# Designing a minibinder against PilT

The target is a Chloroflexota protein annotated as the twitching motility protein PilT, and the sequence here may be a single domain of it. Its site spans several helices, a strand and adjoining loops, and mixes nonpolar and charged side chains.

Target sequence: MPGAWFAFHPDLWMLLPHARRREVFWLDFQGHQSLKHLIESLGVPHTEVGEVRRNGQPVGLSRTPAEGDRIEVFPAEPQSLPIPPRFVLDNHLGRLAAYLRMLGYDSLYRNDFADEELAQIAVQQERILLTRDRRLLMRKGIQYGHWVRSQNPREQVAEVVRRFCLNHRQGAFQRCLRCNTPLEAVSKESVLEQLEPLTRLYYDEFHRCPSCGQVYWKGSHYERMLDLIENLPGV

Starting binder, 81 residues: VDRLLLVALMFAGEGLTTMEYSTDLDEREKAAKKIIATVREFLGDDNEEMYAKLEEFFEKAKGASPEEYEKLFDEFLKSLD

A model of the two together, with the target as the first chain:
């Protein structure tokens, strides 16, 4: 039976079985199994894999190793993807979805999404799939995704911002935080009854969510707070 | 500086406007409570240290004049470094 030496970067060890969490190990394989198949069979989704080297040389995940090969697997690097950063999140990541919406990112979330529905949305709408379920990321057709490591929502959003290089200023008035619906610019006259007297007196530019009716505007200290947000390296 | 807190405060605009322009103590007290409630709605659980700092700030600020409030709020934003 052919076999190869595998070395996973330590940042990937939390995805490996405990017995495999070491610098190098031998893995027996069937002669037609691709590197993608072998790596994912060890618990590491392809979305978490960056460079793979065979005997010191870069190699594609579709390739089959040979007997005695040395396979090195590196984590995906932080990088902007060739698609706009739009997300779909599994049903355990509601706070993360809320935080991404606050940062201005189109983030689909329902607490009752089925796994098949999530996978279909990710593929069909070209959304980045965010989940703590590795098996979901390994489904056929999933091209963009991230295995969310932390259980703390603030750490989760920082993790995602770093992973996809999300450094964007346009959060405040693009999408409704409650509904994920694009906001519409509206005349002051059309929303007057929703405004407090001081808001009517001092502000003229308004947006409204067409789904829930929430009114938004650039309030007191907006420019100072925006400047602080723009100069932050992360969350 | 906490980016999510800053974004949540942007959505508390009516309360912040009241704090900036009103001289009515009852209006300012109501506005402070509304600001904190809005921030709690958007940030959710596990932010209690931040909420305590925010509550402490607005308790001090509700009695300040609009001019004093402006200075206090700018100092508060700096303290979030």
């Amino acid at each position: 039976m052919p076999g190869a030496w595998f070395a996973f970067h330590p940042d990937l060890w939390m995805l490996l079985p405990h017995a495999r969490r070491r610098e190098v190990f031998w893995l027996d394989f069937q002669g037609h199994q691709s590197l993608k198949h072998l790596i994912e069979s060890l618990g590491v989704p392809h979305t978490e894999v960056g460079e793979v080297r065979r005997n010191g040389q870069p190699v594609g995940l579709s390739r089959t190793p040979a007997e005695g090969d040395r396979i090195e697997v590196f984590p995906a690097e932080p990088q902007s993807l060739p698609i706009p950063p739009r997300f779909v999140l599994d049903n355990h990541l509601g706070r993360l979805a809320a935080y991404l919406r606050m940062l201005g990112y189109d983030s689909l979330y329902r607490n009752d999404f089925a796994d098949e529905e999530l996978a279909q949305i990710a593929v069909q709408q070209e959304r980045i799939l965010l989940t703590r379920d590795r098996r979901l990321l390994m489904r056929k057709g999933i091209q963009y995704g991230h295995w969310v490591r932390s259980q703390n929502p603030r750490e989760q959003v920082a993790e995602v911002v770093r992973r996809f290089c999300l450094n964007h200023r346009q959060g405040a008035f693009q999408r409704c935080l409650r509904c994920n619906t694009p906001l519409e610019a509206v005349s002051k006259e059309s929303v007057l009854e929703q405004l407090e007297p001081l808001t009517r007196l001092y502000y003229d530019e308004f947006h409204r969510c067409p789904s829930c009716g929430q009114v938004y505007w650039k309030g007191s200290h907006y420019e100072r707070m925006l400047d602080l947000i723009e100069n932050l390296p992360g969350v | 500086v906490d980016r999510l807190l800053l974004v949540a405060l942007m959505f508390a605009g009516e309360g912040l406007t009241t704090m900036e322009y009103s001289t009515d103590l009852d209006e300012r007290e109501k506005a402070a409570k509304k600001i904190i409630a809005t921030v709690r709605e958007f940030l959710g659980d596990d932010n209690e240290e931040m909420y305590a700092k925010l509550e402490e700030f607005f308790e001090k600020a509700k009695g300040a004049s609009p001019e004093e409030y402006e200075k206090l709020f700018d100092e508060f934003l700096k303290s979030l470094d």

Every structure and every effect on binding described here is computed, not measured. Each candidate makes swaps in the incumbent, the best design so far, and is compared with it. Swapped residues always belong to the binder, and the residues they contact belong to the target.

## The binder's helical face

Candidate 1 is E20V+L77Q. Binder Glu20 hydrogen-bonds to target Ser220, and Leu77 rests on Met225 and Leu228. Do these swaps improve predicted recognition?

Result: No, it worsens greatly, and the complex cannot be modelled reliably. Valine cannot make that side-chain hydrogen bond, and polar glutamine may suit the greasy patch poorly.

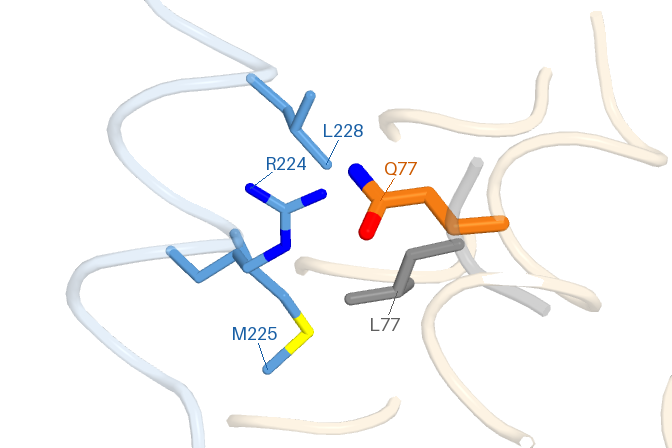
L77Q, overlaid on the earlier pose near target Arg224, Met225 and Leu228, with the old side chain gray, the new one orange and target residues blue. Only one of the repeated predictions is pictured each time, with dashes for its possible hydrogen bonds; the text counts only contacts that most of the models share.

Candidate 2 is L6W+F11D. Leu6 lies against Leu228 and Ile229, and Phe11 against Leu177 and Tyr216. True or false: the pair would impair predicted recognition?

Result: True, severely, and the binder's placement becomes uncertain. Tryptophan may be too bulky, while aspartate brings charge to a nonpolar surface.

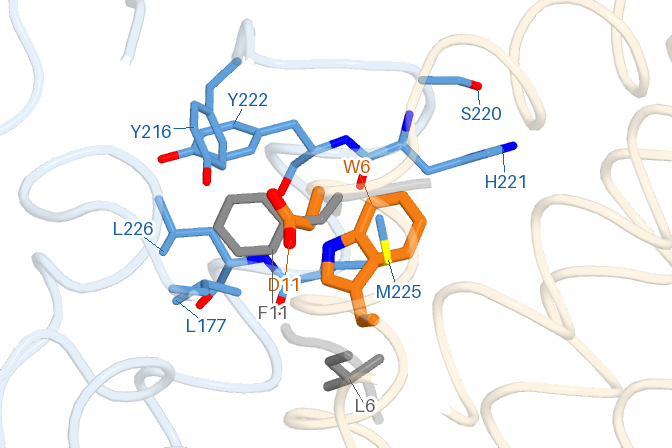
L6W+F11D, overlaid on the earlier pose near target Leu177, Tyr216 and Met225.

Candidate 3 is F11T+L16H. Phe11 covers Leu177 and Tyr216, while Leu16 only grazes Ser220 and Met225. A colleague expects poorer binding. Do the predictions agree?

Result: Yes, binding is predicted to be far poorer, with no dependable pose. Both Phe11 replacements remove a large nonpolar ring, a plausible shared cause, though neither comes alone.

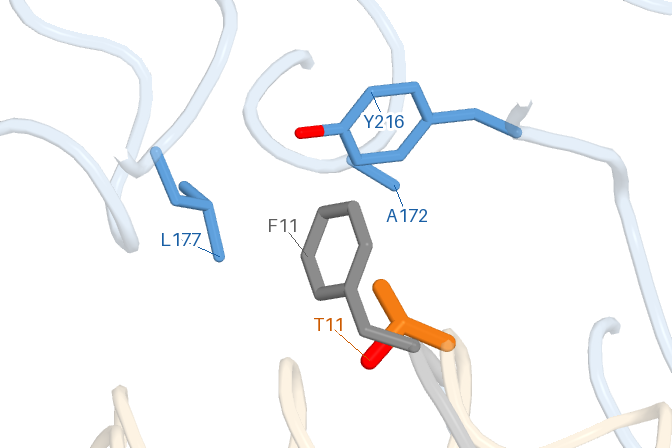
F11T, overlaid on the earlier pose near target Ala172, Leu177 and Tyr216.

Candidate 4 is L43K+L77I. Leu43 touches Met102 and hydrogen-bonds through its backbone to Tyr99, and Leu77 meets Met225 and Leu228. With only these differences, would predicted binding stay the same?

Result: No, it would fall sharply, and no trustworthy pose emerges. Lysine near the target's Arg95 and Arg154 may be repelled, and isoleucine may pack differently.

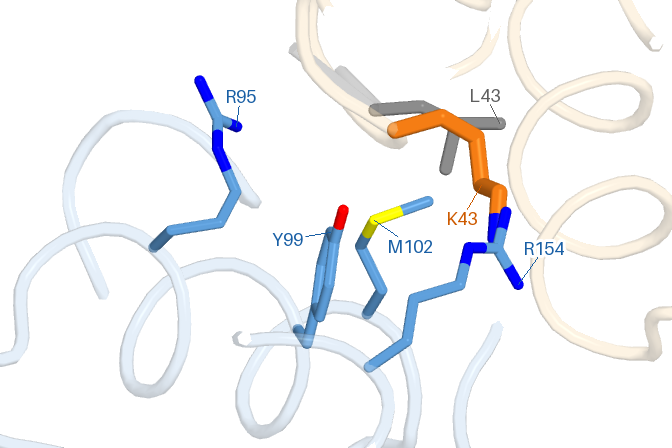
L43K, overlaid on the earlier pose near target Arg95, Tyr99, Met102 and Arg154.

## The first helix and the flanking contacts

Candidate 5 is L4M+D74E. Leu4 sits against Tyr99, Leu103 and Arg154, and Asp74 forms a salt bridge with Arg224. How would the modelled interaction change?

Result: It would weaken. Glu74 keeps the bridge, while Met4 touches Tyr99, Met102 and Val157. Binder Arg3 loses Leu103 and Ile229, and binder Glu14 loses its hydrogen bond to Glu196, so the cost may come from resettling the first helix.

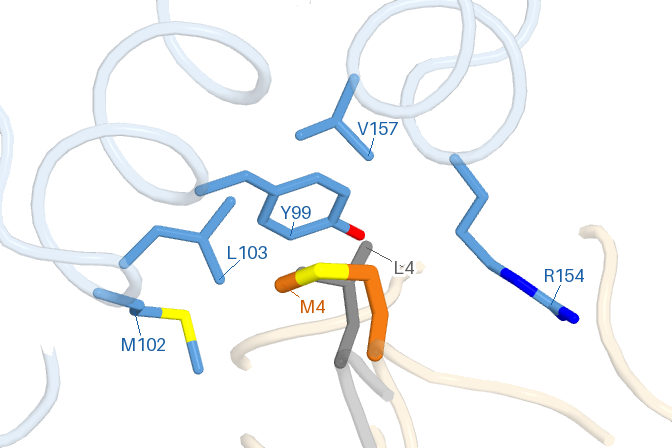
L4M beside target Tyr99, Met102, Leu103, Arg154 and Val157.

Candidate 6 is E14G+Y21L. Glu14 lies against Trp217 and hydrogen-bonds to the backbone of Glu196, close to that residue's own negative charge. Tyr21 leans on Tyr202. We are choosing designs to keep: is this one expected to bind worse?

Result: Yes, worse than the incumbent, and its pose is uncertain. Glycine removes the like charge but also the side-chain hydrogen bond and packing, and it may loosen the helix. Leucine gives up an aromatic contact.

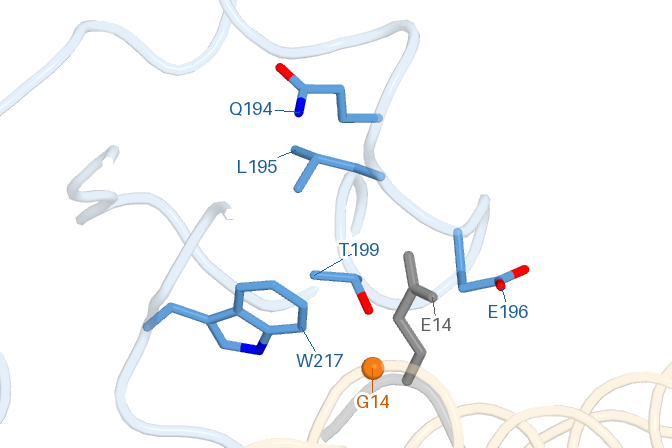
E14G beside target Gln194, Glu196, Thr199 and Trp217.

Candidate 7 is L6A+F73Y. Leu6 contacts Leu228 and Ile229, and Phe73 contacts His221. Does the pair confer better predicted recognition?

Result: No, recognition worsens, and the binder is not placed reliably. Alanine may be too short to cover this patch, though tyrosine's added hydroxyl could also matter.

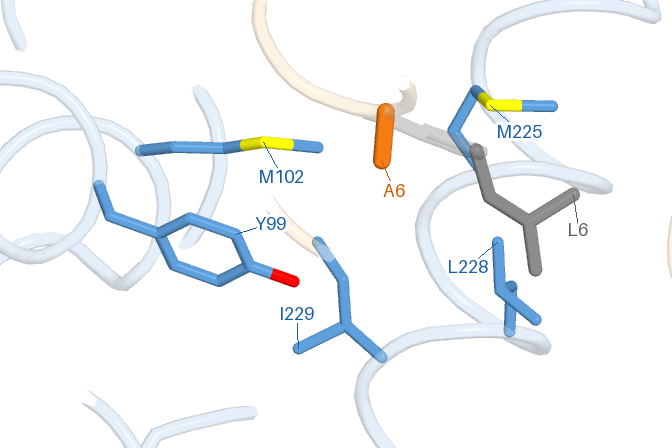
L6A beside target Met225, Leu228 and Ile229.

Candidate 8 is L4V+E41R. Leu4 meets Tyr99, Leu103 and Arg154, and Glu41 pairs with Arg178. Suppose we claim that these swaps impair modelled recognition. Is that true?

Result: True, and by a wide margin, with no credible pose. Arginine would turn an attraction into a repulsion, and valine has less reach than leucine and favors helices less.

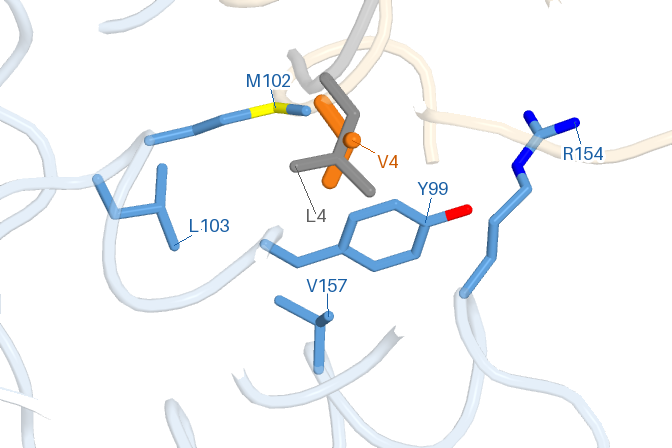
L4V beside target Tyr99, Leu103 and Arg154.

## The rim around target Glu196 and Arg154

Candidate 9 is R3A+E14Q. Arg3 lies along Leu103, Ile229, Leu232 and Val235. Glu14 touches Trp217 and bonds to the backbone of the like-charged Glu196. My colleague thinks this variant binds more poorly. Is that the prediction?

Result: No, it is predicted to bind more strongly and becomes the incumbent. The pose shifts, with Ala3 against Tyr99. Gln14 hydrogen-bonds to Thr199 and the backbones of Gln194 and Glu196, and nestles against Leu195 and Trp217. Binder Met10 gains Phe173, Leu177 and His221, while some other first-helix contacts lapse.

A neutral amide can donate hydrogen bonds without repelling Glu196, and alanine takes a charge off a nonpolar patch. Either or both may explain the gain.

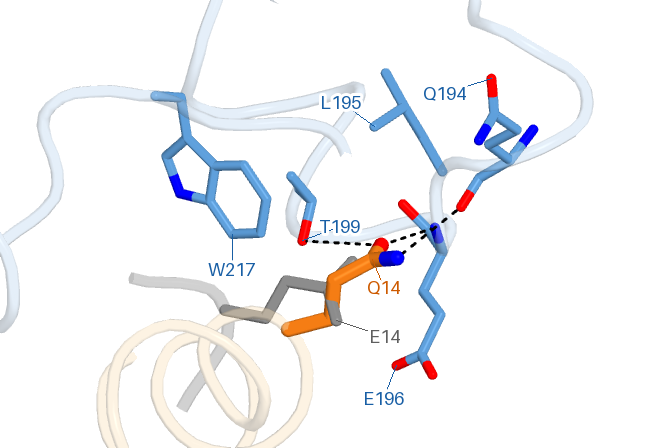
E14Q beside target Gln194, Leu195, Glu196, Thr199 and Trp217.

Candidate 10 is K30E+N47E. In the incumbent, neither Lys30 nor Asn47 keeps a lasting contact with the target. If nothing else changed, would predicted binding remain the same?

Result: No, it would increase, and both swaps join the incumbent. Glu47 forms a salt bridge with Arg154, while Glu30 stays clear of the target. The bridge is the likelier explanation, but the swaps are not tested separately.

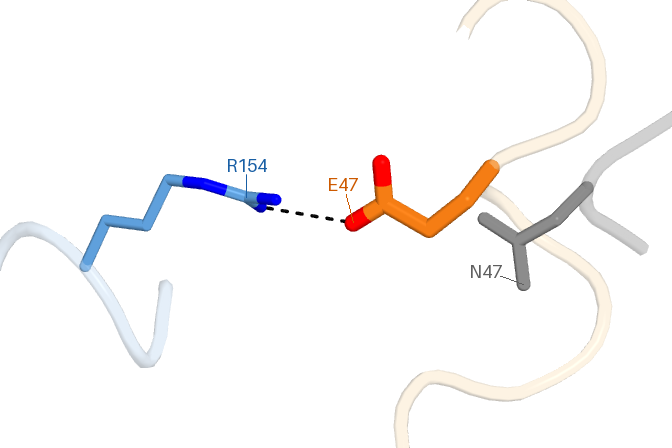
N47E beside target Arg154.

## The nonpolar center and its neighbors

Candidate 11 is V7Y+L43F. Val7 sits against Ala98, Tyr99 and Met102, and the backbone of Leu43 now hydrogen-bonds to Arg95. How would these swaps alter the predicted interaction?

Result: They would weaken it greatly. Tyr7 reaches across Met102, Leu177, Tyr216 and Met225, and Phe43 touches Arg95 without the hydrogen bond. Binder Asp2 loses its bridge to Arg154. The added bulk may push the helix out of position.

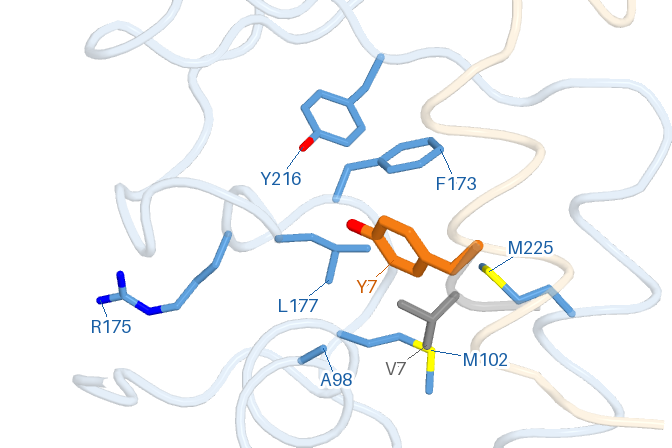
V7Y beside target Ala98, Met102, Leu177, Tyr216 and Met225.

Candidate 12 is M10K+L43F. Met10 is tucked among Phe173, Leu177, His221 and Met225, and Leu43 makes its backbone bond to Arg95. In deciding what to keep, should we expect worse binding?

Result: Yes, predicted binding is far worse, and no convincing pose is found. Burying lysine's charge in a largely nonpolar pocket is probably costly, though Phe43 may contribute.

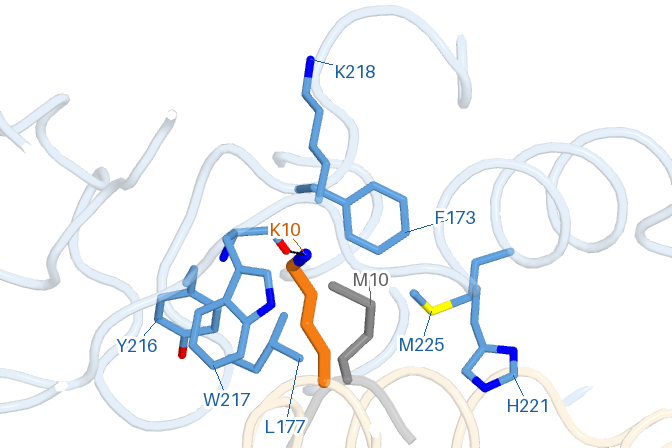
M10K beside target Phe173, Leu177, His221 and Met225.

Candidate 13 is L6M+L77F. Leu6 now touches Arg224 and Leu228, and Leu77 touches Arg224. Does predicted recognition improve?

Result: No, it is about the same, and the incumbent stays. Met6 keeps both contacts and adds Met225, while Phe77 has no persistent partner. Methionine seems an adequate substitute, and position 77 may matter little in this pose.

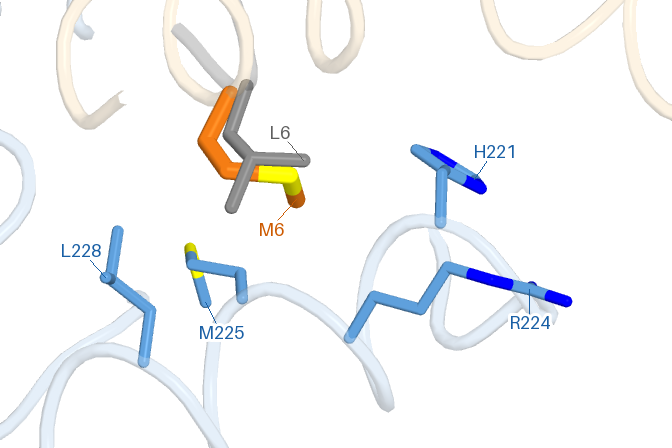
L6M beside target His221, Arg224, Met225 and Leu228.

Candidate 14 is V7Y+M10K. Val7 contacts Ala98, Tyr99 and Met102, and Met10 contacts Phe173, Leu177, His221 and Met225. True or false: modelled recognition would suffer?

Result: True, it would suffer heavily. Tyr7 extends to Phe173, Leu177 and Tyr216 and bonds to the backbone of Arg175. Lys10 keeps only Met225 and bonds to the backbone of Trp217. These new hydrogen bonds apparently cannot repay the disturbed packing.

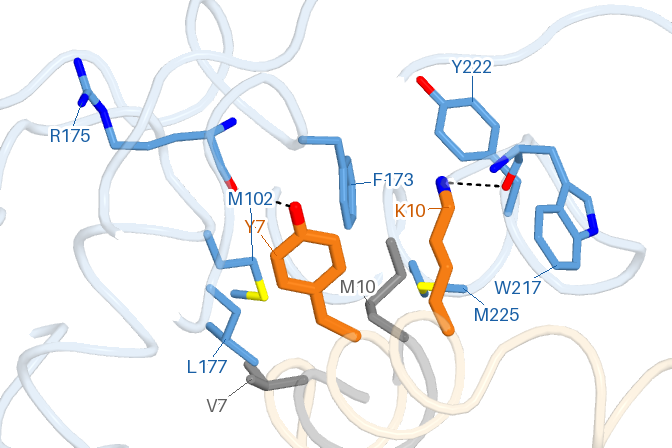
V7Y+M10K beside target Met102, Phe173, Arg175, Leu177, Trp217 and Met225.

Candidate 15 is A3R+E47A. Ala3 touches Tyr99 and Leu228, and Glu47 pairs with Arg154. Would a colleague be justified in predicting poorer binding?

Result: Yes, predicted binding is much poorer. Arg3 lies along Tyr99, Val157 and Leu232 and bonds to the backbone of Pro233, while Ala47 merely brushes Arg154. Binder Met10 loses His221. The missing bridge, the restored arginine or both could be responsible.

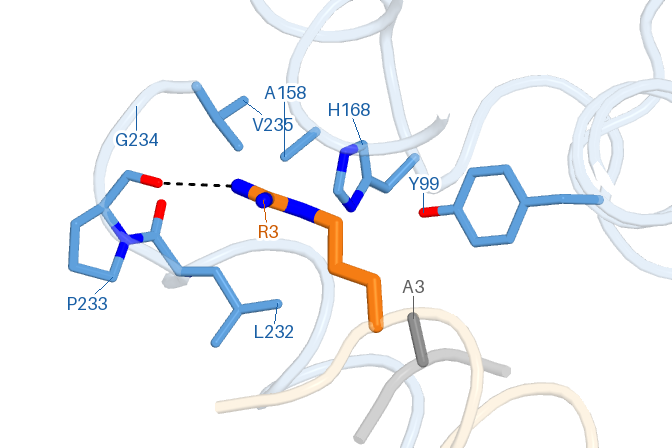
A3R beside target Tyr99, Leu232, Pro233 and Val235.

Candidate 16 is V7Y+Q14N. Val7 meets Ala98, Tyr99 and Met102, and Gln14 bonds to Gln194, Glu196 and Thr199 while touching Leu195 and Trp217. With just these swaps, would computed binding hold steady?

Result: No, it would drop steeply. Asn14 retains the hydrogen bonds but loses Leu195. Tyr7 again reaches toward Leu177 and Tyr216, and binder Ala3 and Leu4 lose Tyr99 and Pro153, respectively. That recurring displacement makes tyrosine the likelier cause.

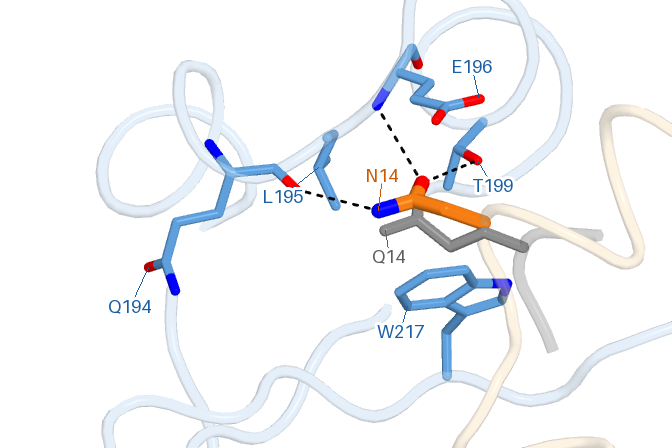
Q14N beside target Gln194, Leu195, Glu196, Thr199 and Trp217.

Candidate 17 is V7Y+G15A. Val7 rests on Ala98, Tyr99 and Met102, and Gly15 has no stable target contact. What would happen to the modelled interaction?

Result: It would weaken greatly. Ala15 makes no stable contact either, Tyr7 spans Met102, Leu177, Tyr216 and Met225, and binder Asp2 loses its bridge to Arg154. Every candidate carrying V7Y falls far behind, which suggests the ring is too large here.

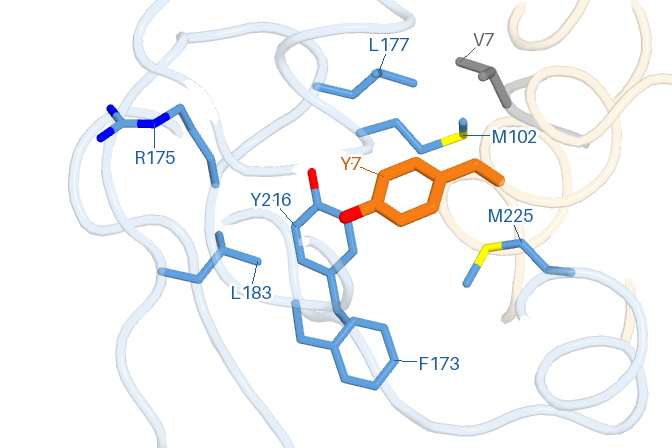
V7Y beside target Met102, Leu177, Tyr216 and Met225.

## The whole interface

The best design is candidate 10, which carries R3A+E14Q+K30E+N47E. It is predicted to bind far better than the starting binder, and its interface is modelled with confidence.

Final binder: VDALLLVALMFAGQGLTTMEYSTDLDEREEAAKKIIATVREFLGDDEEEMYAKLEEFFEKAKGASPEEYEKLFDEFLKSLD

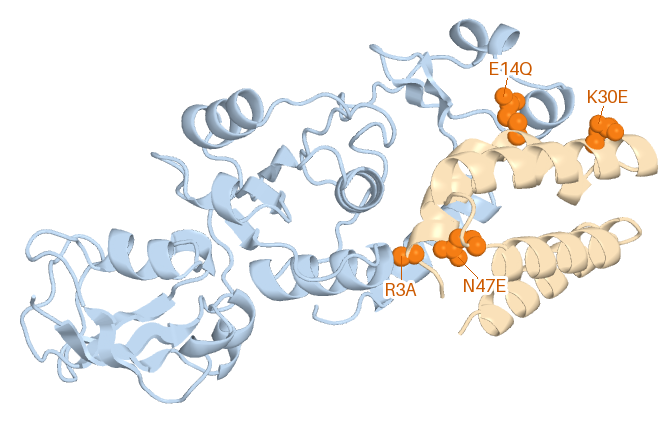
The final complex, with the target pale blue, the binder pale orange and side chains that differ from the start as orange spheres.

Since the swaps come in pairs, preferences at single positions are inferences. The predictions favor a closely fitted nonpolar face on the binder's first helix: small Ala3 and Val7 near target Tyr99, Leu4 against Pro153 and Arg154, leucine or methionine at 6 against Leu228, Met10 among Phe173, Leu177 and Met225, and aromatic Phe11 over Leu177.

Around that face, they favor neutral Gln14 bonding to the target's Glu196 loop, and binder Leu43 with its backbone bond to Arg95. Acidic side chains meet the target's arginines, with Asp2 and Glu47 at Arg154, and Glu70 and Asp74 at Arg224. The predictions discourage large rings at binder positions 6, 7 and 43, charged or small polar residues at 10 and 11, and positive charge facing the target's arginines.